Researcher: The target is 2-oxo-4-hydroxy-4-carboxy-5-ureidoimidazoline decarboxylase from Gammaproteobacteria.

Target sequence: MTLDELNALPENAARDLFLLQCHARFWAHHMAAARPFSSQRDVLDTAESLWRQAEESDVLEAFAGHAEIGDLHALRNKFAAAEQGQVSVASDETLRQLQLKNREYKAKFGFIFIVCATGKPADEMLALLKARLPNARETELRKGAAEQAKITQIRLKKLLDIV

Starting minibinder: MKTKEELAEELFEILKKGLSKEELYEIYVEKLSEYYSEKTAKLIAKLAINLFENMEIENPGGVSFDDDGFEHFKEKFLKLLKIFEGQ

Predicted complex (target, then binder):
């Protein structure tokens, strides 16, 4: 959408649109209230500035807005569909370990594993998950929040048609 | 006329076909134009495709095409339709 279209939305509509980008009500409310934005960069910079002000409860709220790992059948279907050009076929064992380690991560920390997954194959995702599992909870909150910031920026760029 | 839920189901089933982003956009605009102006249908179509791509970014294991994946997409899609309600 254009910047003018974003700035012209009713306040509640803009807040709800921002909630689709990052599921934190504090962040989405203040993003909508910061309109009119003067440029596309102003949107991205404001998003980053407001996210740096997030408290733990805001970060956990944002994490709760993500889809959780599906069953092994869904994982197989995703990687089978990607086989035709860009991603090597993940082994059934890699996919099984992803499911198990994601469940272990959530049980340990009380929130799901957050990573900006753009272009990462299943083996790389498993390696990242294994490397982060031993960390302290506070470390994982910070790493997840940093990944959420990357995700939010990618989503806002797509929203605004930024290349 | 379909309910919002039925429309969400139809659009999600089309995602399973593995179409290009351009093909998905054209089909989504066509279906949404039955319910919205051409301008609004184009906006919703683009944003709906972004919702699906955003779900893949969020979930390193991918988007589920089972009931959980559909419910997650449907929830976000219904919120998207509410944003443009009356347009």
């Amino acid at each position: 959408m254009t910047l003018d279209e974003l700035n012209a939305l009713p306040e509640n509509a803009a807040r709800d649109l921002f909630l689709l980008q990052c599921h934190a009500r504090f962040w989405a409310h203040h993003m909508a209230a910061a309109r009119p934005f003067s440029s596309q960069r102003d949107v991205l910079d404001t998003a980053e500035s407001l996210w740096r002000q997030a408290e733990e409860s805001d970060v956990l709220e944002a994490f709760a807005g993500h889809a959780e790992i599906g069953d092994l059948h869904a994982l197989r279907n995703k990687f089978a569909a990607a086989e035709q050009g860009q991603v090597s076929v993940a082994s059934d064992e890699t996919l099984r370990q992803l499911q198990l380690k994601n469940r272990e991560y959530k049980a340990k920390f009380g929130f799901i594993f957050i990573v900006c997954a753009t272009g990462k194959p299943a083996d790389e995702m498993l390696a990242l998950l294994k490397a982060r599992l031993p960390n302290a909870r506070e470390t994982e909150l910070r790493k997840g929040a940093a990944e959420q910031a990357k995700i939010t920026q990618i989503r806002l760029k797509k929203l605004l048609d930024i290349v | 006329m379909k309910t919002k839920e039925e429309l969400a189901e139809e659009l999600f089933e089309i995602l399973k076909k593995g179409l290009s982003k351009e093909e998905l956009y054209e089909i989504y605009v066509e279906k949404l134009s039955e319910y919205y102006s051409e301008k609004t249908a184009k906006l919703i179509a683009k944003l709906a495709i972004n919702l699906f791509e955003n779900m893949e970014i969020e979930n390193p294991g991918g988007v589920s095409f089972d009931d959980d994946g559909f419910e997650h997409f449907k929830e976000k899609f219904l919120k998207l339709l509410k944003i443009f309600e009356g347009q």

Every structure and outcome here is computed, with nothing measured in a lab.

In the binder, asparagine 54 to tryptophan comes with asparagine 59 to isoleucine. Asn54 rests against target Arg155, and Asn59 hydrogen-bonds to target Glu68's backbone. Is this variant a gain, a loss or neutral?

Modeller: A predicted loss. Trp54 meets target Gln21 and Arg155, while Ile59 trades the hydrogen bond for contact with target Ala67 and Ile69. Extra bulk or lost polarity may hurt, but neither change is tested alone.

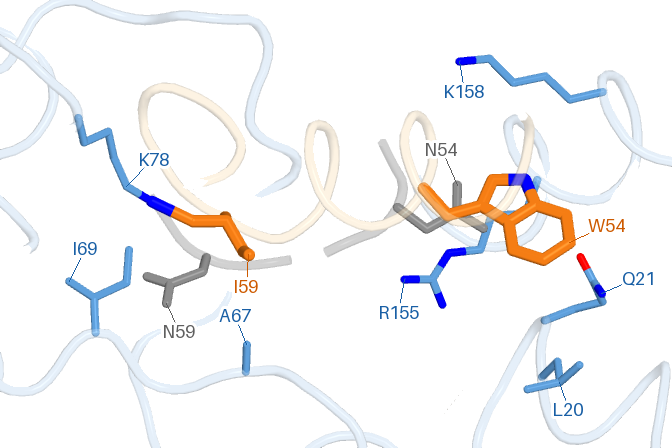
Asparagine 54 to tryptophan and asparagine 59 to isoleucine, with old side chains gray, new ones orange, and target residues, including Gln21, Ile69 and Arg155, blue. Only one of the repeated predictions is pictured each time, with dashes for its possible hydrogen bonds; a bond that most other predictions lack is treated as absent in the text.

Researcher: Leu47 only grazes target Leu159. Is leucine 47 to tyrosine a downgrade from the current lead, still the starting design?

Modeller: Yes, a predicted downgrade. Tyr47 lies against target Leu159 and hydrogen-bonds to target Met1's backbone, but binder Leu43 loses Met1. The ring may displace its neighbour.

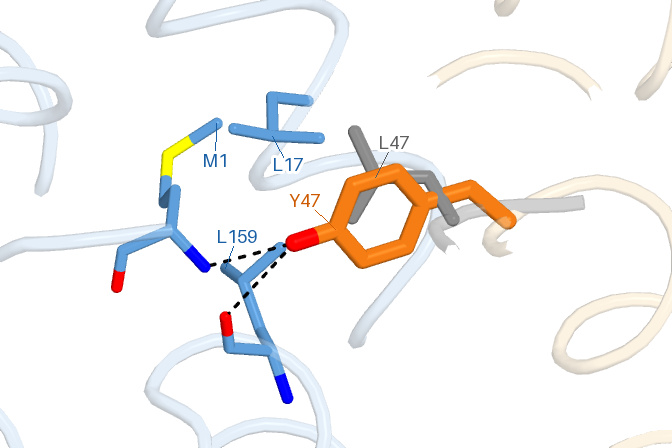
Leucine 47 to tyrosine, with target Met1, Leu17 and Leu159.

Researcher: Leu43 touches target Met1, and His72 touches target His66 and Ala67. Does leucine 43 to phenylalanine with histidine 72 to phenylalanine damage the interface?

Modeller: Yes, predicted binding suffers badly. Both rings keep those partners, and Phe72 adds target Gly65. However, binder Lys76 loses its hydrogen bond to Gly65, and binder Leu51 leaves target Leu20. Either ring might be disturbing the fit.

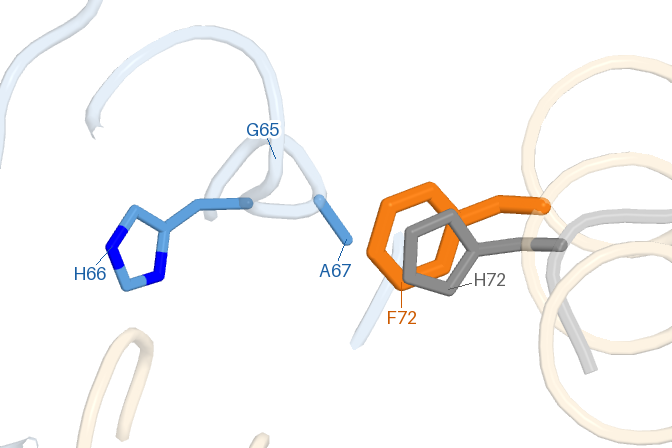
Histidine 72 to phenylalanine, with target Gly65, His66 and Ala67.

Researcher: Ser64, in the binder's loop, brushes target Gly70 and Ala74. What would you expect from serine 64 to tryptophan?

Modeller: Expect roughly unchanged binding. The binder shifts, and Trp64 reaches target Gly70, Leu95 and Gln99. There seems to be room for bulk, but no reward.

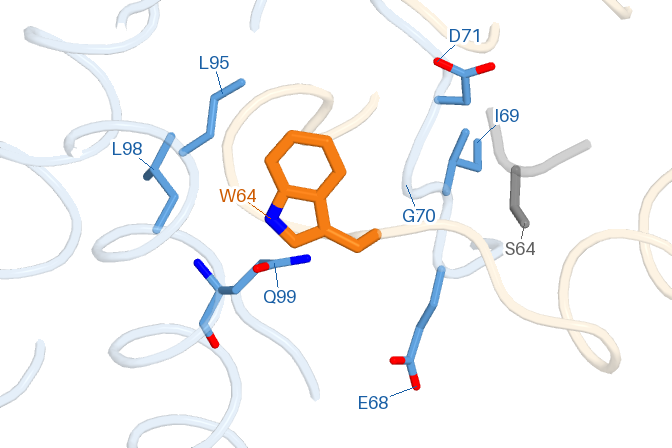
Serine 64 to tryptophan, with the old binder overlaid on the new pose, near target Gly70, Leu95 and Gln99.

Researcher: How does leucine 43 to isoleucine with leucine 47 to tyrosine affect the bound state? The leucines touch target Met1 and, faintly, Leu159, respectively.

Modeller: It is destabilised in the prediction. Tyr47 now contacts target Leu17, Leu20, Gln21 and Leu159, hydrogen-bonding to Gln21. Ile43 only skims target Met1 and Glu5, and binder Leu51 loses Leu20. The tyrosine's gains may come at the expense of existing packing.

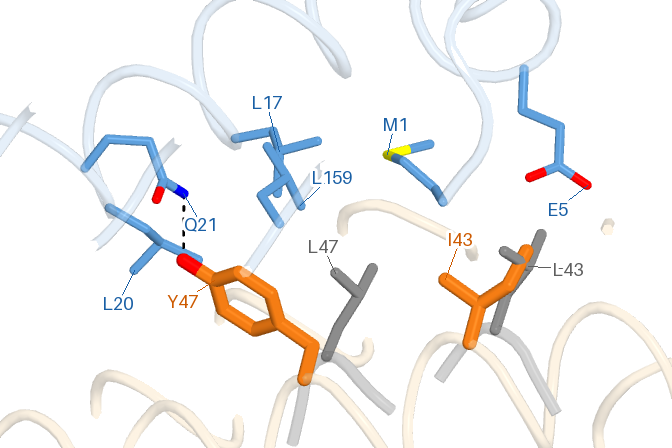
Leucine 43 to isoleucine and leucine 47 to tyrosine, with target Met1, Leu20 and Gln21.

Researcher: The loop's Pro60 sits against target Phe113, Val115 and Met125. How would you label proline 60 to tyrosine?

Modeller: Neutral, as modelled. Tyr60 keeps those partners, adds target Ile69 and hydrogen-bonds to target Asn102. These gains may merely offset losing proline's rigidity.

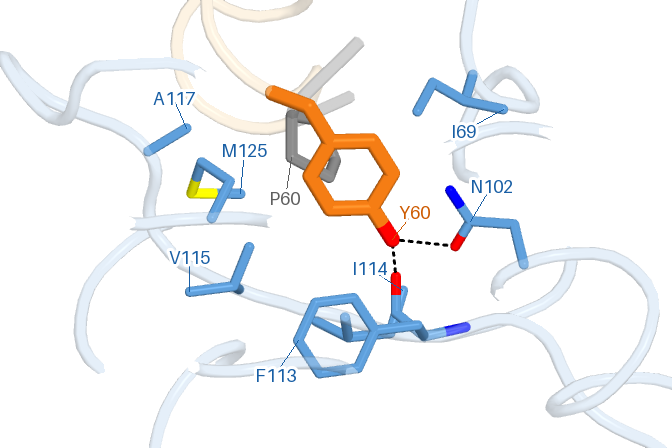
Proline 60 to tyrosine, with target Asn102, Phe113, Val115 and Met125.

Researcher: Gly61 lightly touches target Ile69, Leu75, Lys78 and Phe79. Is glycine 61 to lysine a step down?

Modeller: No, a lateral move in the prediction. The pose shifts, leaving Lys61 at the fringe of target Lys120, Pro121 and Ala122. Binder Pro60 swaps target Phe113 for Ile69, suggesting an adaptable loop.

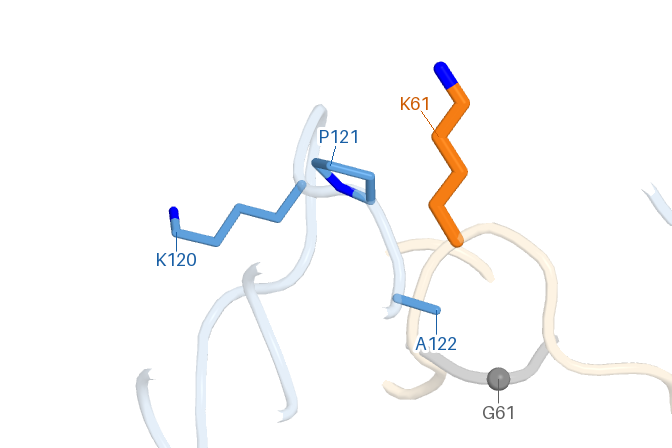
Glycine 61 to lysine, with the old binder overlaid on the new pose, near target Lys120, Pro121 and Ala122.

Researcher: Does leucine 43 to tyrosine, at the contact with target Met1, harm the interface?

Modeller: Yes, predicted binding falls sharply. Tyr43 hydrogen-bonds to target Glu5 instead of touching Met1, and binder Leu51 loses target Leu20. A polar ring probably seats this helix less well than leucine does.

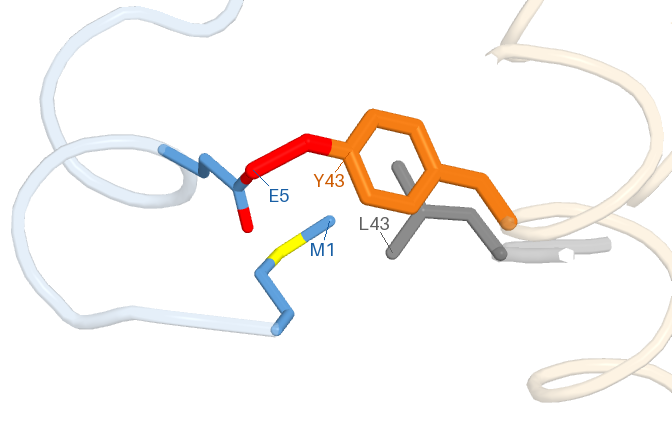
Leucine 43 to tyrosine, with target Met1 and Glu5.

Researcher: What should we expect from asparagine 59 to threonine, given Asn59's hydrogen bond to target Glu68's backbone?

Modeller: Expect about the same binding. Thr59 loses that bond and only brushes target Ala67, Ile69, Lys78 and Ala117, so the bond looks dispensable.

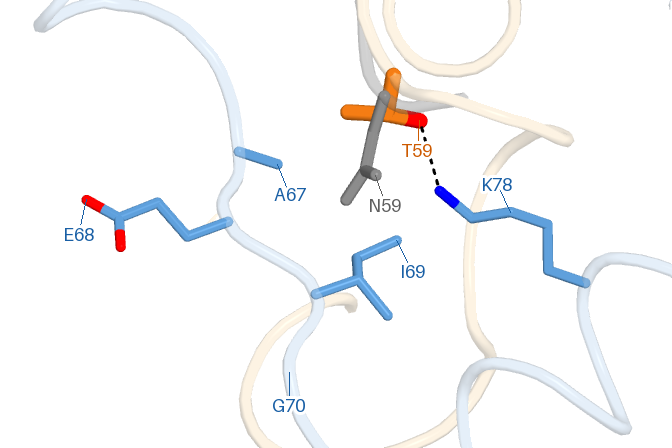
Asparagine 59 to threonine, with target Ala67, Glu68, Ile69 and Lys78.

Researcher: Glu53 forms a salt bridge with target Lys158, while Glu56 grazes target Lys78 and Ala117. What do glutamate 53 to leucine and glutamate 56 to arginine together do to the bound state?

Modeller: They are predicted to destabilise it. The pose shifts, the salt bridge disappears, and Arg56 makes only glancing contacts, including target Phe79 and Gln84. Removing acids near target lysines plausibly costs attraction, though the changes cannot be separated.

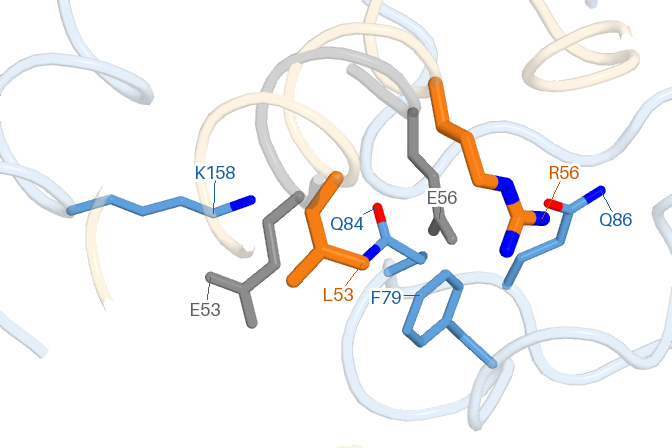
Glutamate 53 to leucine and glutamate 56 to arginine, with target Phe79, Gln84 and Lys158.

Researcher: Lys46 forms a salt bridge with target Asp161, and Leu47 skims target Leu159. Is lysine 46 to arginine with leucine 47 to tyrosine a gain, a loss or neutral?

Modeller: A large predicted loss. Arg46 stays positive but loses the bridge, and Tyr47 again bonds to target Met1 as binder Leu43 lets go. This fares worse than the tyrosine alone, suggesting that lysine's geometry matters.

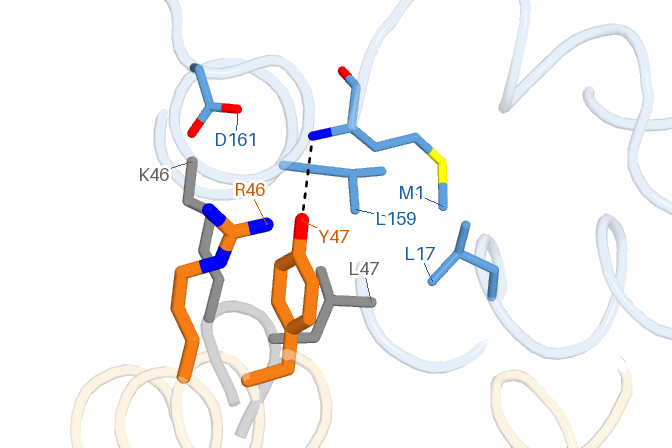
Lysine 46 to arginine and leucine 47 to tyrosine, with target Met1, Leu159 and Asp161.

Researcher: Glu58 hydrogen-bonds to target His66 and forms a salt bridge with target Arg155. Is glutamate 58 to glutamine a downgrade alongside leucine 47 to phenylalanine, by target Leu159?

Modeller: Yes, a steep predicted downgrade. Gln58 hydrogen-bonds to both partners but has no charge. Phe47 meets target Leu159 and Met1, which binder Leu43 loses. Either the lost charge or the ring could be responsible.

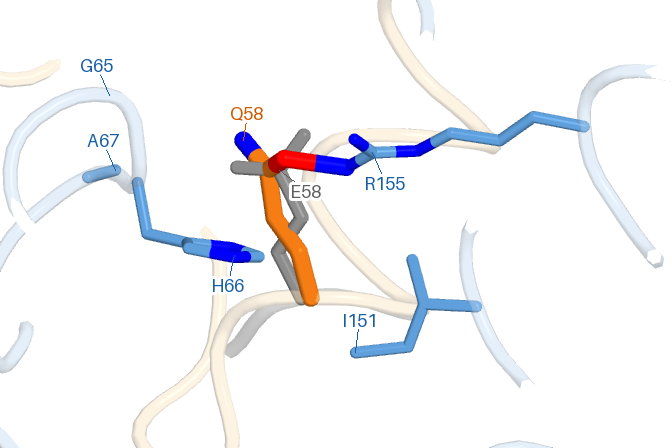
Glutamate 58 to glutamine, with target His66, Ile151 and Arg155.

Researcher: Does leucine 43 to methionine with leucine 47 to serine damage the interface around their target partners, Met1 and Leu159?

Modeller: Yes, severely, by prediction. Neither new residue holds a lasting contact, and binder Leu51 loses target Leu20. A floppier chain and a small polar one probably leave this patch underfilled.

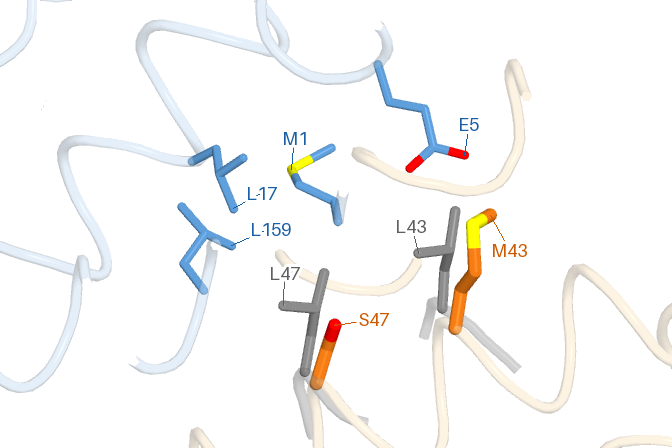
Leucine 43 to methionine and leucine 47 to serine, with target Met1, Leu17 and Leu159.

Researcher: Ile57 shares a backbone hydrogen bond with target Ala117. Lys76 touches target Leu20, bonds to target Gly65's backbone and lies near target Arg155. What would you expect from isoleucine 57 to histidine with lysine 76 to asparagine?

Modeller: Expect stronger binding, probably, so this variant becomes the current lead. The pose shifts and both hydrogen bonds go. His57 brushes target Ala117 and Thr118, and Asn76 keeps Leu20. Relieving repulsion from Arg155 may help, but some poorer variants also lose that close approach, and neither change is isolated.

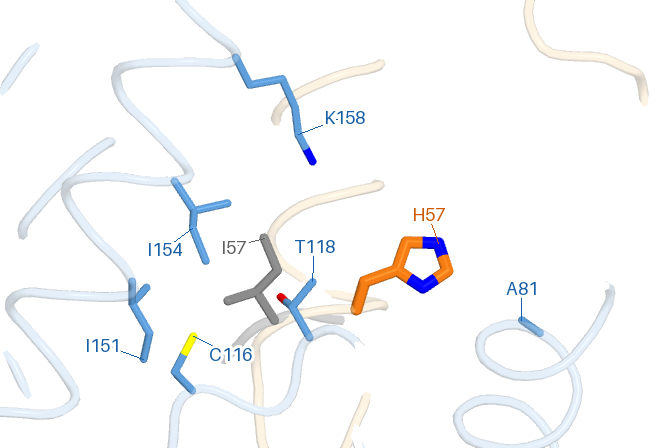
Isoleucine 57 to histidine, with target Cys116, Thr118 and Ile154.

Researcher: In this new lead, Pro60 only grazes target Ile69, Leu75, Lys78 and Met125. How does proline 60 to isoleucine affect the bound state?

Modeller: Its predicted stability is essentially unaltered, so the proline stays. The pose moves and Ile60 settles against target Ile69, perhaps just exchanging one modest hydrophobic fit for another.

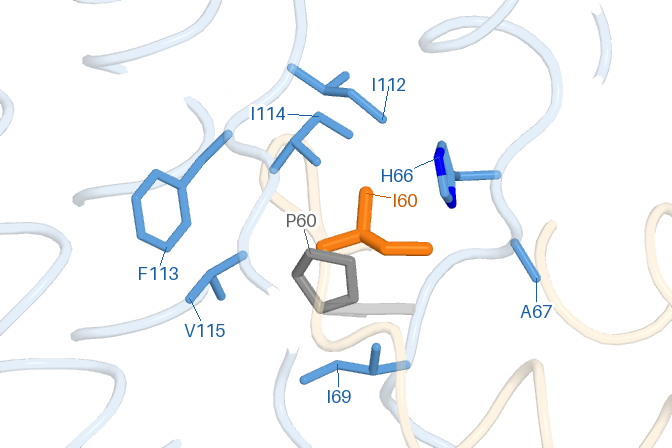
Proline 60 to isoleucine, with target Ala67, Ile69 and Phe113.

Researcher: Asp66 sits near another negative charge, target Asp71. How would you label aspartate 66 to glutamate?

Modeller: A predicted gain, making this the current lead. Glu66 has no stable target contact, but the pose shifts: binder Val63 meets target Arg103, and binder Phe65 meets target Gln99 and Arg103. Binder Asn54 loses a hydrogen bond to target Lys158. The longer side chain may let the charge escape Asp71 and the loop resettle.

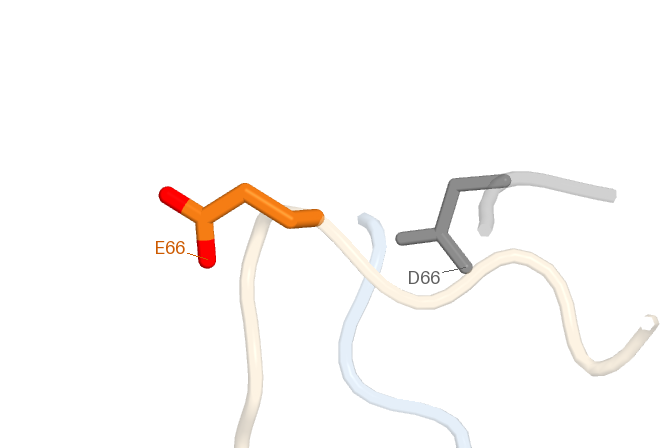
Aspartate 66 to glutamate, with the old binder overlaid on the new pose and no target residue close enough to draw.

Researcher: Pro60 now rests on target Lys78, and its backbone hydrogen-bonds to target Asn102. Is proline 60 to isoleucine a downgrade here?

Modeller: No, it is predicted to be level, and the current lead stands. Ile60 contacts target Leu75, Lys78 and Phe79 and keeps the backbone bond, which apparently does not need proline.

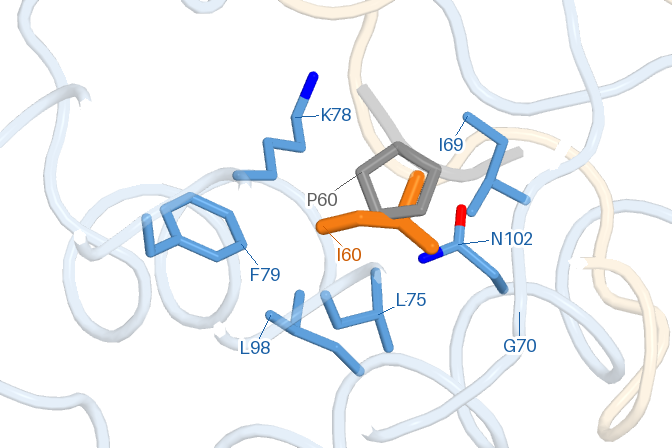
Proline 60 to isoleucine, with target Leu75, Lys78, Phe79 and Asn102.

Researcher: Which design comes out best overall?

Modeller: The one carrying isoleucine 57 to histidine, lysine 76 to asparagine and aspartate 66 to glutamate. It is predicted to bind better than the start, with a confidently modelled interface.

Its sequence: MKTKEELAEELFEILKKGLSKEELYEIYVEKLSEYYSEKTAKLIAKLAINLFENMEHENPGGVSFEDDGFEHFKENFLKLLKIFEGQ

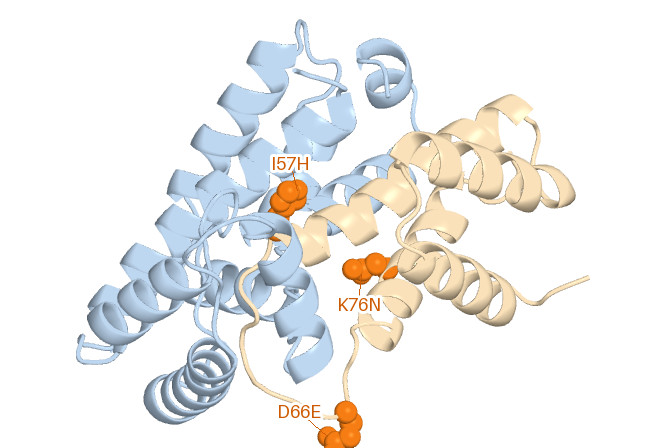
The final complex, with the target pale blue, the binder pale orange and the changed side chains as orange spheres.

Researcher: What does this target want from a binder?

Modeller: The predictions favor aliphatic packing on the target's N-terminal region: binder Leu43 against Met1 and Glu5, Leu51 against Leu20, and Ile83 against Ala13, Asp16 and Leu17. They also favor keeping the salt bridges from binder Lys46, Glu53 and Glu58 to target Asp161, Lys158 and Arg155, respectively, although those positions change only in pairs.

Binder His72 stays against target His66 and Ala67, with neutral Asn76 against target Leu20. The binder's loop tolerates several side chains at positions 59 to 64, and in the best design it hydrogen-bonds to target Asn102 and lays Val63 and Phe65 against target Arg103. Glutamate is favored over aspartate at binder position 66, seemingly because it keeps clear of target Asp71.

Avoid replacing binder Leu43 or Leu47, especially with aromatic rings. Every variant that alters either is predicted to bind worse, even when it adds contacts.